An exposed phenylalanine on a helix marked the binding site on PhnH, a phosphonate C-P lyase system protein from Betaproteobacteria. It belonged to a hydrophobic patch bordered by charged side chains and loops.

Target sequence: MNNHLNTTLQPTLPTTLLSIWQADTQQRAFRKIMNAFARPGVIETLESEALLLTLATLLDGATTFADFDGILSEHDMARLEVATATAEQARFVLTHGEAAPAFTPSLGTLESPDMGATILLKIQAIGSGHRLKLTGPGVDGACEVAVNGLHPAWITAHQSWNSAFPLGVDFLLVAEHQVMALPRTTRIEGIK

Starting minibinder, 84 residues: MKLRLLFNLYDTTGDRPELWAMFRGGGNETTEDELADLAREFGENIIASSPDSDLATVMMIIRDMDAPDPDATTVRFVPVVKRR

Co-folded model of the target and the binder:
């Protein structure tokens, strides 16, 4: 039962909603998502549902994508206009954060570490739940953040997959209208 | 122009560049100069919180999604200096 989350939607939007497929909307989301990667642990609020808006903003026809858990409808998949691949080969992977990792993502190569996956983890909430302590580039000292719906095996996987820098993967947590990044350079510790 | 980009941020304080962060963006309608401003902001945000680093460089790898050669990329370097 998940009754303590109350941060999902902005009630003040006009009756004409912003379209996630419009360039202006995506440009504003792009800046927020970029800032989330620059400042691990900082929560960014997007103008619309974060999962689809993030995908529409970051994916293009030159990018491979895997919806490991089948979260997106066929309609939304078609509108993204992306090449699909297996979760083991895709540059972007979408999966439920509440389930333990069930695939081994691409970590990139020494020649092209950017070929490592970005894993979008759909979770229940950012800002409440289990507390994490973050350190590393983009974090001033340490940052504490709370997340709900992130299976603890993802923390272990983050550490393991990123143990041979610059190889590794980046995580982007997505909940409702919010995103928060855990790049490969971020050290993550669970705290009570 | 619809540009795809990759920012590689290197700590360049010492003798050897050290890769610190990467950000990959999809094709967005923008200009190369606007992307350079974003790259600078990206690097400034990261280096500001790094106590032992004074100098960074963002390597921008840019692909014009509308160009005749779909594999052509442009590489541009954006220096970043820690603000006081």
């Amino acid at each position: 039962m998940n009754n303590h989350l109350n941060t999902t939607l902005q009630p003040t939007l006009p009756t004409t909603l912003l379209s996630i497929w419009q360039a202006d909307t995506q440009q504003r989301a792009f800046r927020k998502i970029m800032n989330a990667f620059a400042r691990p642990g900082v929560i960014e609020t997007l103008e619309s549902e974060a999962l689809l808006l993030t995908l529409a903003t970051l994916l293009d026809g030159a990018t491979t994508f895997a919806d490991f858990d089948g979260i997106l409808s066929e309609h939304d998949m078609a509108r993204l206009e992306v090449a699909t691949a297996t979760a083991e080969q895709a540059r972007f992977v979408l999966t439920h954060g509440e389930a333990a990792p069930a695939f081994t993502p691409s970590l990139g190569t020494l020649e092209s570490p950017d070929m490592g996956a970005t894993i979008l983890l759909k979770i229940q909430a950012i800002g409440s739940g289990h507390r994490l302590k973050l350190t590393g580039p983009g974090v001033d000292g340490a940052c504490e953040v709370a997340v709900n719906g992130l299976h603890p095996a993802w923390i272990t996987a983050h550490q393991s997959w990123n143990s041979a820098f610059p190889l590794g993967v980046d995580f982007l947590l997505v909940a409702e209208h919010q995103v928060m990044a855990l790049p490969r350079t971020t050290r993550i510790e669970g705290i009570k | 122009m619809k540009l795809r980009l990759l920012f590689n941020l290197y700590d360049t304080t010492g003798d050897r560049p050290e890769l610190w962060a990467m950000f990959r963006g999809g094709g967005n309608e923008t200009t190369e100069d606007e992307l350079a401003d974003l790259a600078r902001e990206f690097g400034e945000n990261i280096i500001a919180s790094s106590p032992d680093s004074d100098l960074a460089t963002v390597m921008m790898i840019i692909r014009d999604m509308d160009a005749p050669d779909p594999d052509a990329t442009t590489v541009r370097f954006v220096p970043v200096v820690k603000r006081r």

That target residue, Phe30, and nearby Met34 met the binder's first two strands and first helix. All structures and binding outcomes here were computed predictions, and none was measured experimentally. Each design made one change to the incumbent, the best binder up to that point.

## Design 1: E29R

Binder Glu29, in a loop, had no persistent target contact. E29R underperformed the incumbent in silico. The variant could not be placed reliably on the target, so contacts offered no explanation.

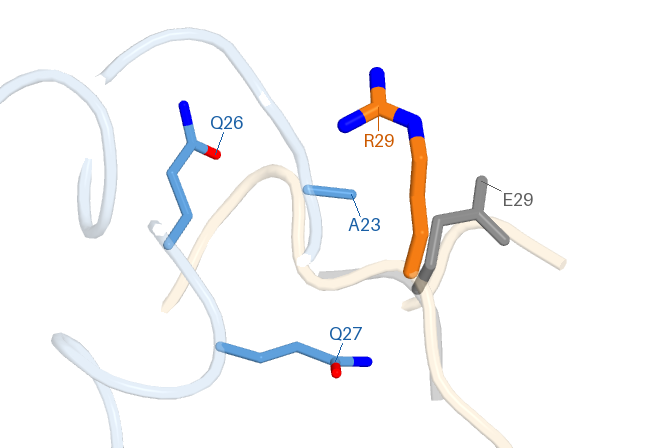
E29R near target Ala23, Gln26 and Gln27, with the old side chain gray, the new one orange and target residues blue. The close-ups each come from a single predicted structure, whose polar contacts are dashed; the text counts only contacts that most of the models share.

## Design 2: L19W

L19W enlarged a second-strand leucine that rested against target Phe165. The design underperformed by a wide computed margin. No dependable binding mode emerged; the indole may have been too bulky for the space leucine occupied.

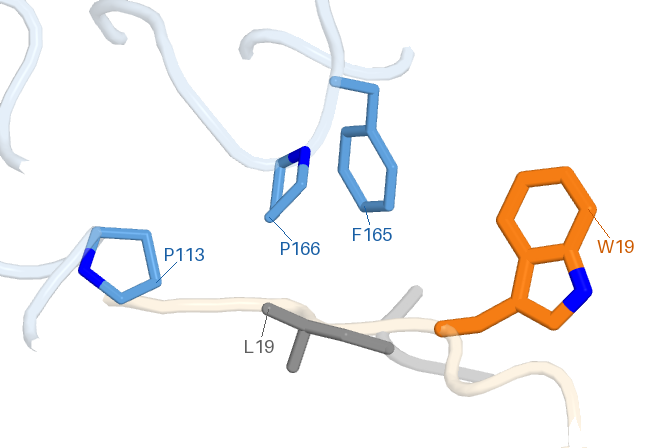
L19W laid onto the earlier design's pose, with target Pro113, Phe165 and Pro166.

## Design 3: E41D

On the binder's first helix, Glu41 formed a salt bridge with target Arg31. E41D greatly underperformed in silico, and its position on the target was uncertain. Since the charge was preserved, aspartate's shorter reach or lower helix propensity may have been responsible.

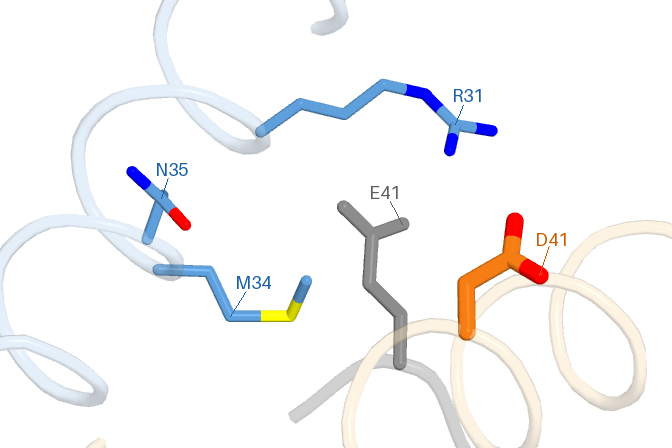
E41D with target Arg31, Met34 and Asn35.

## Design 4: E41I

E41I replaced the same partner of target Arg31 with a branched hydrophobic residue. Predicted performance was about level, and the incumbent stayed. Ile41 made no lasting contact, while binder Glu29 gained packing against target Ala23. The salt bridge appeared dispensable in this background.

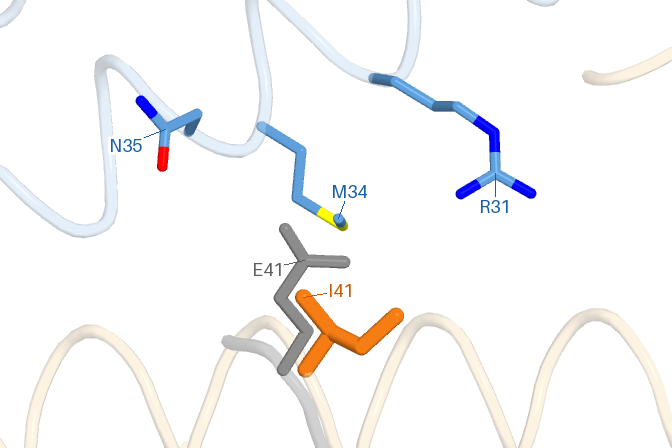
E41I with target Arg31, Met34 and Asn35.

## Design 5: E44L

E44L altered a first-helix glutamate that had no stable target contact. In silico, this design underperformed severely. It yielded no trustworthy complex, and contacts did not explain the loss, although an effect on the binder's own fold was possible.

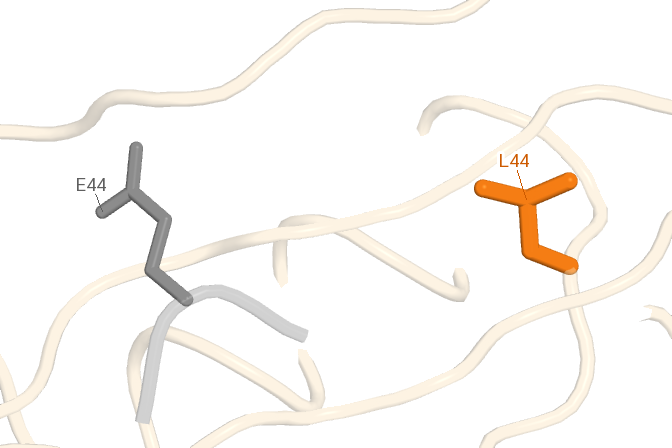
E44L laid onto the earlier design's pose, with no target residue close enough to draw.

## Design 6: N28L

Binder loop residue Asn28 only grazed target Gln26, Phe30 and Thr57. N28L outperformed the incumbent in silico and was carried forward. Leu28 packed against target Gln27 and Phe30, and binder Glu29 gained contact with target Ala23. Leucine probably covered the aromatic ring better than a polar amide had.

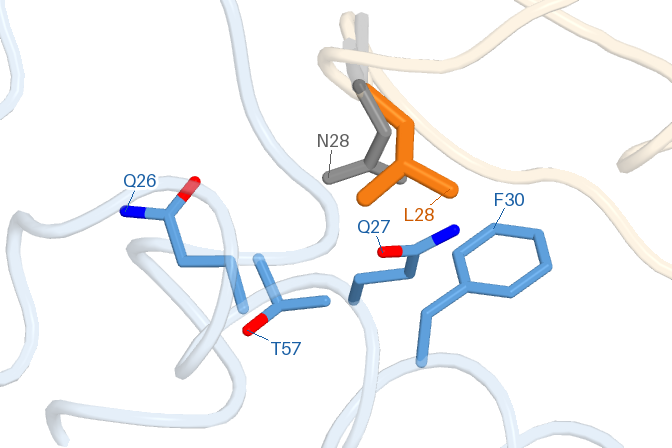
N28L with target Gln26, Gln27, Phe30 and Thr57.

## Design 7: F42W

F42W enlarged a first-helix ring that lay against target Met34, Phe37 and Ala38. The modelled design underperformed the N28L incumbent. Trp42 kept Met34 and Ala38 but lost Phe37, and binder Glu41 lost its packing against target Arg31 and Met34 and its hydrogen bond to Asn35. The larger ring may have displaced the helix.

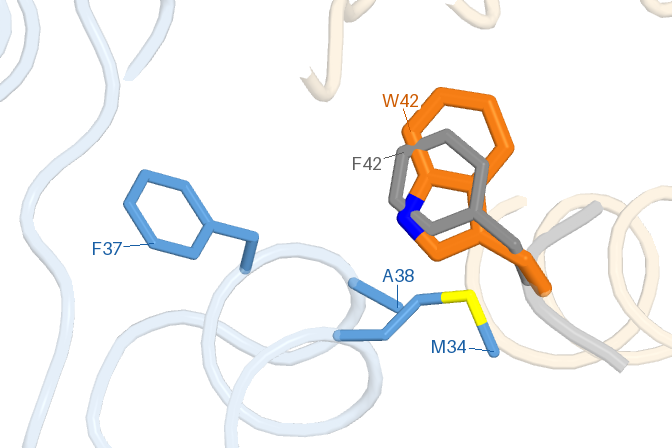
F42W with target Met34, Phe37 and Ala38.

## Design 8: E41M

In the incumbent, Glu41 lay against target Arg31 and Met34, with a salt bridge to Arg31 and a hydrogen bond to Asn35. E41M underperformed in silico. Met41 retained only the Arg31 packing, and binder Met65 lost contact with target Asp60. The missing polar bonds may have mattered in this background, though the earlier tolerance of isoleucine argued against charge alone.

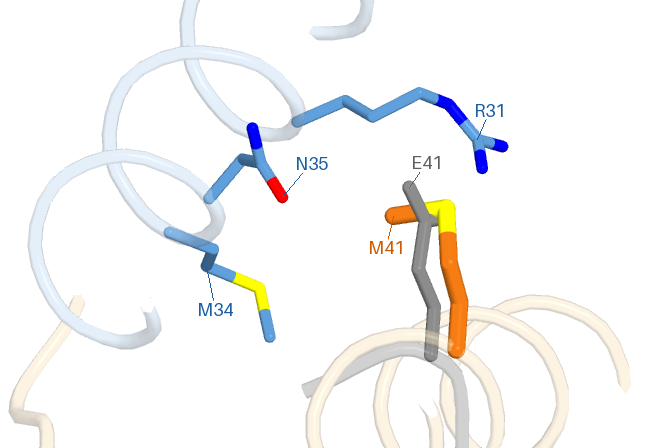
E41M with target Arg31, Met34 and Asn35.

## Design 9: R4E

R4E reversed the charge of a first-strand arginine that paired with target Asp60 and touched Ala62. The design roughly matched the incumbent in silico and was not retained. Glu4 sat near the like-charged Asp60, suggesting that this salt bridge contributed little overall.

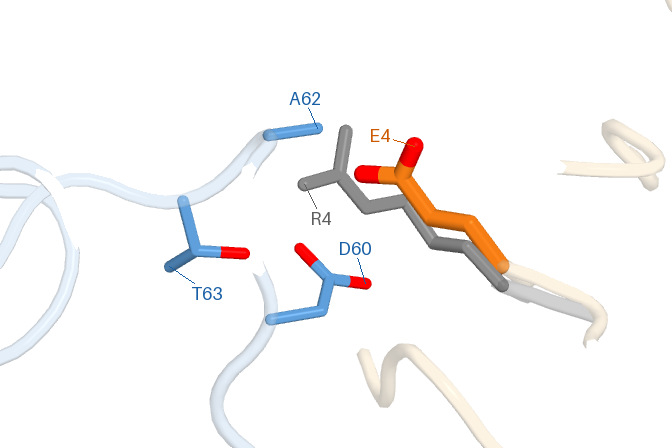
R4E with target Asp60, Ala62 and Thr63.

## Design 10: W20I

Trp20, on the binder's second strand, leaned on target Pro137. W20I outperformed by a large margin in silico and became the incumbent. Ile20 merely brushed target Pro137, Phe165 and Thr185, while binder Arg24 gained packing against target Arg91. These contacts hardly explained the gain; a smaller, strand-favoring residue may have let the sheet settle better.

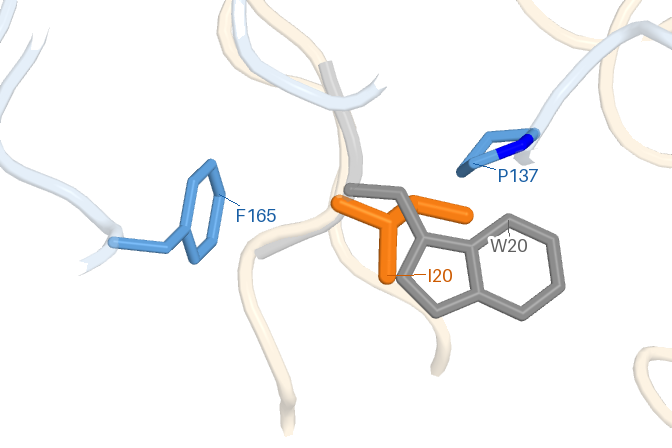
W20I with target Pro137 and Phe165.

## Design 11: G26D

G26D added an acidic side chain to a loop glycine whose backbone hydrogen-bonded to that of target Leu58. The computed result was heavy underperformance. Asp26 bonded instead to target Thr63 and lay near Asp60. Binder Glu29, Phe42 and Met65 lost contact with target Ala23, Phe37 and Asp60, respectively. Crowding, compounded by charge repulsion, was a plausible cause.

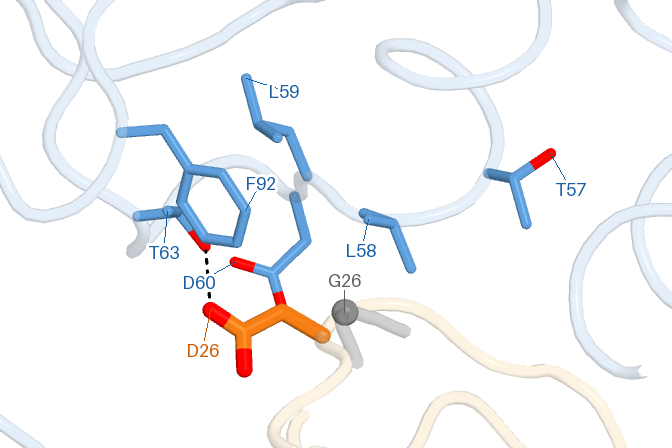
G26D with target Thr57, Leu58, Leu59, Asp60, Thr63 and Phe92.

## Design 12: L5P

L5P put proline in place of a first-strand leucine that touched target Phe30. This design outperformed the incumbent in silico and succeeded it. Pro5 still met Phe30, but binder Arg4 lost contact with target Ala62, and binder Gly26 lost its backbone bond to target Leu58. The contacts did not explain the benefit, which was unusual for proline in a strand.

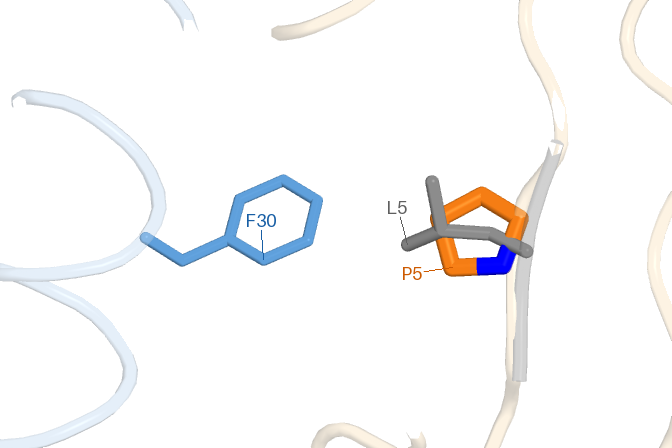
L5P with target Phe30.

## Design 13: S49T

Binder Ser49, on the first helix, lay against target Gly138, Val139 and Asp140, hydrogen-bonding to the backbones of Gly138 and Val139. S49T performed comparably in silico and was not adopted. Thr49 kept the packing and the Gly138 bond, so the loop apparently accommodated an extra methyl group.

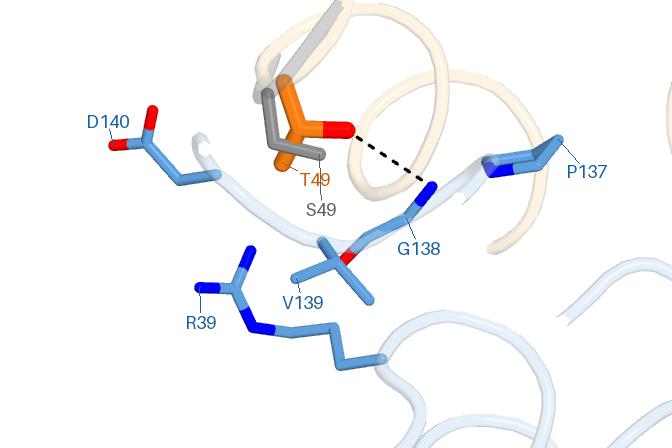
S49T with target Arg39, Pro137, Gly138, Val139 and Asp140.

## Design 14: R24A

R24A truncated a second-strand arginine that hydrogen-bonded to target Thr118 and the backbones of Arg91, Asp114 and Gly116, and packed against Arg91 and Phe92. The prediction was essentially unchanged, and the incumbent remained. Ala24 scarcely reached Arg91, while binder Arg4 regained target Ala62. Relief of repulsion from Arg91 may have offset the lost bonds.

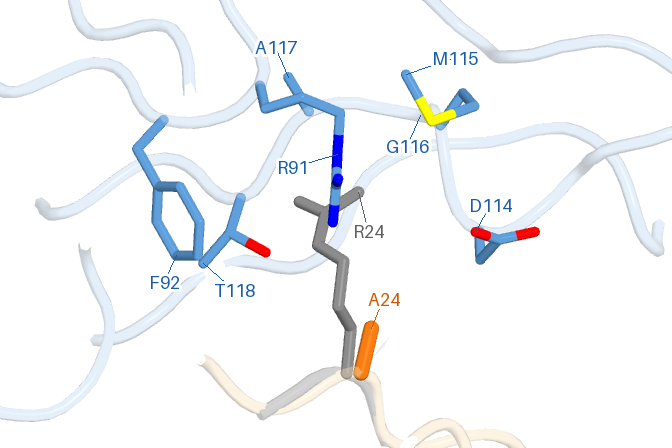
R24A with target Arg91, Phe92 and Asp114 through Thr118.

## Design 15: G26F

Binder Gly26 now made only glancing contact with target Phe30, Thr57, Leu58 and Asp60. G26F underperformed sharply in silico. Phe26 pressed against target Leu58 and Thr63, and binder Arg4 lost its salt bridge to target Asp60. With aspartate also disfavored, the loop probably needed glycine's small size or backbone freedom.

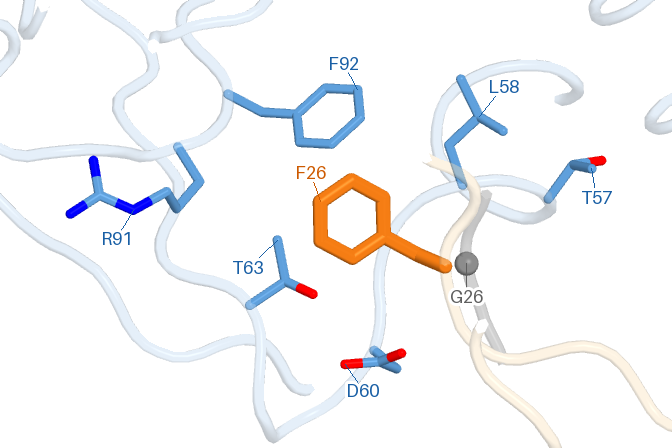
G26F with target Thr57, Leu58, Asp60, Thr63, Arg91 and Phe92.

## Design 16: F23M

F23M replaced the second-strand ring nestled among target Phe30, Ile33, Met34 and Phe37. In silico it was on a par with the incumbent, which was kept. Met23 touched the same residues, suggesting that hydrophobic bulk mattered more than aromaticity. Binder Phe7 gained target Phe30, and binder Gly26 recovered its bond to target Leu58. Binder Arg24 lost its bond to target Arg91, and binder Leu28 its contact with target Gln27.

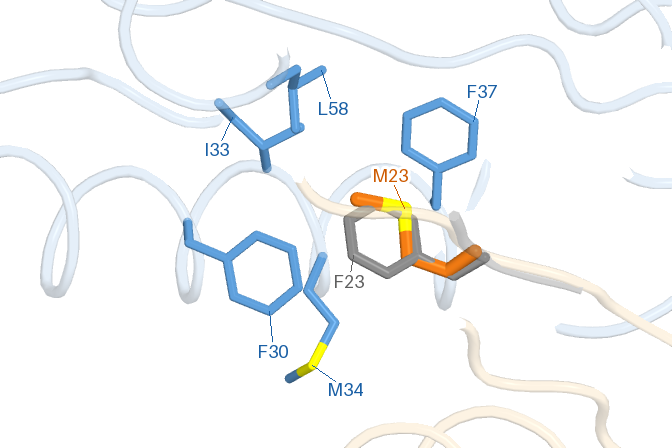
F23M with target Phe30, Ile33, Met34, Phe37 and Leu58.

## Design 17: R4E

R4E recurred in a background where binder Arg4 formed a salt bridge with target Asp60 and a hydrogen bond with Thr63. The design again ran about even in silico and was not carried forward. Glu4 lost both interactions and lay near Asp60, reinforcing the inference that charge here mattered little.

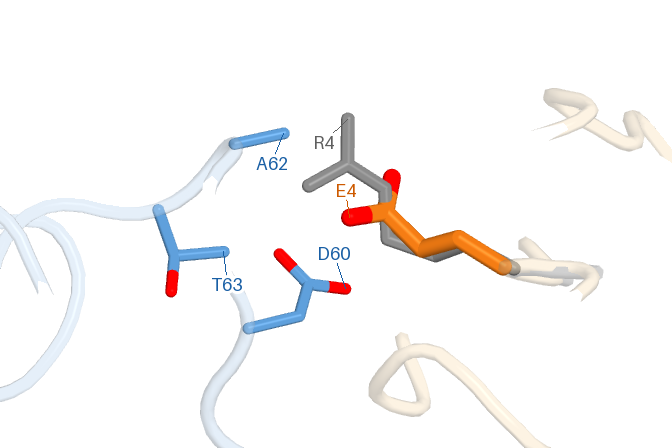
R4E beside target Asp60, Ala62 and Thr63.

## Final design and predicted preferences

Design 12, combining N28L, W20I and L5P, was the best overall. It far outperformed the starting binder in silico, and its interface was predicted with confidence.

Final sequence: MKLRPLFNLYDTTGDRPELIAMFRGGGLETTEDELADLAREFGENIIASSPDSDLATVMMIIRDMDAPDPDATTVRFVPVVKRR

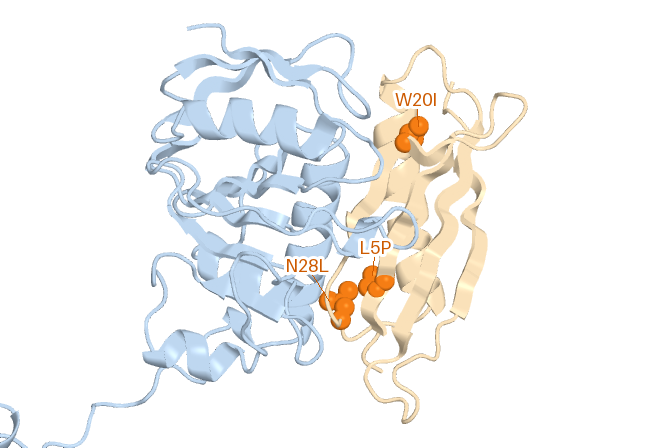
The final complex, with the target pale blue, the binder pale orange and the side chains changed by L5P, W20I and N28L as orange spheres.

The predictions favored hydrophobic coverage of the target helix bearing Phe30, Met34 and Phe37, supplied by binder Pro5, Phe7, Phe23, Leu28, Leu38 and Phe42, with methionine an acceptable alternative at 23. Near target Phe165 and Pro137, they preferred binder Leu19 and Ile20 to tryptophan. Glycine suited binder position 26, and either serine or threonine at 49 suited the target's Gly138 loop. Glutamate at 41 complemented target Arg31 and Asn35, although isoleucine matched it in the starting background. Binder Arg4 and Arg24 were replaceable despite their polar contacts.

The predictions disfavored tryptophan at binder positions 19, 20 and 42, acidic or bulky side chains at 26, and aspartate or methionine at 41. They also penalized E29R and E44L, although neither glutamate had a persistent target contact when it was changed.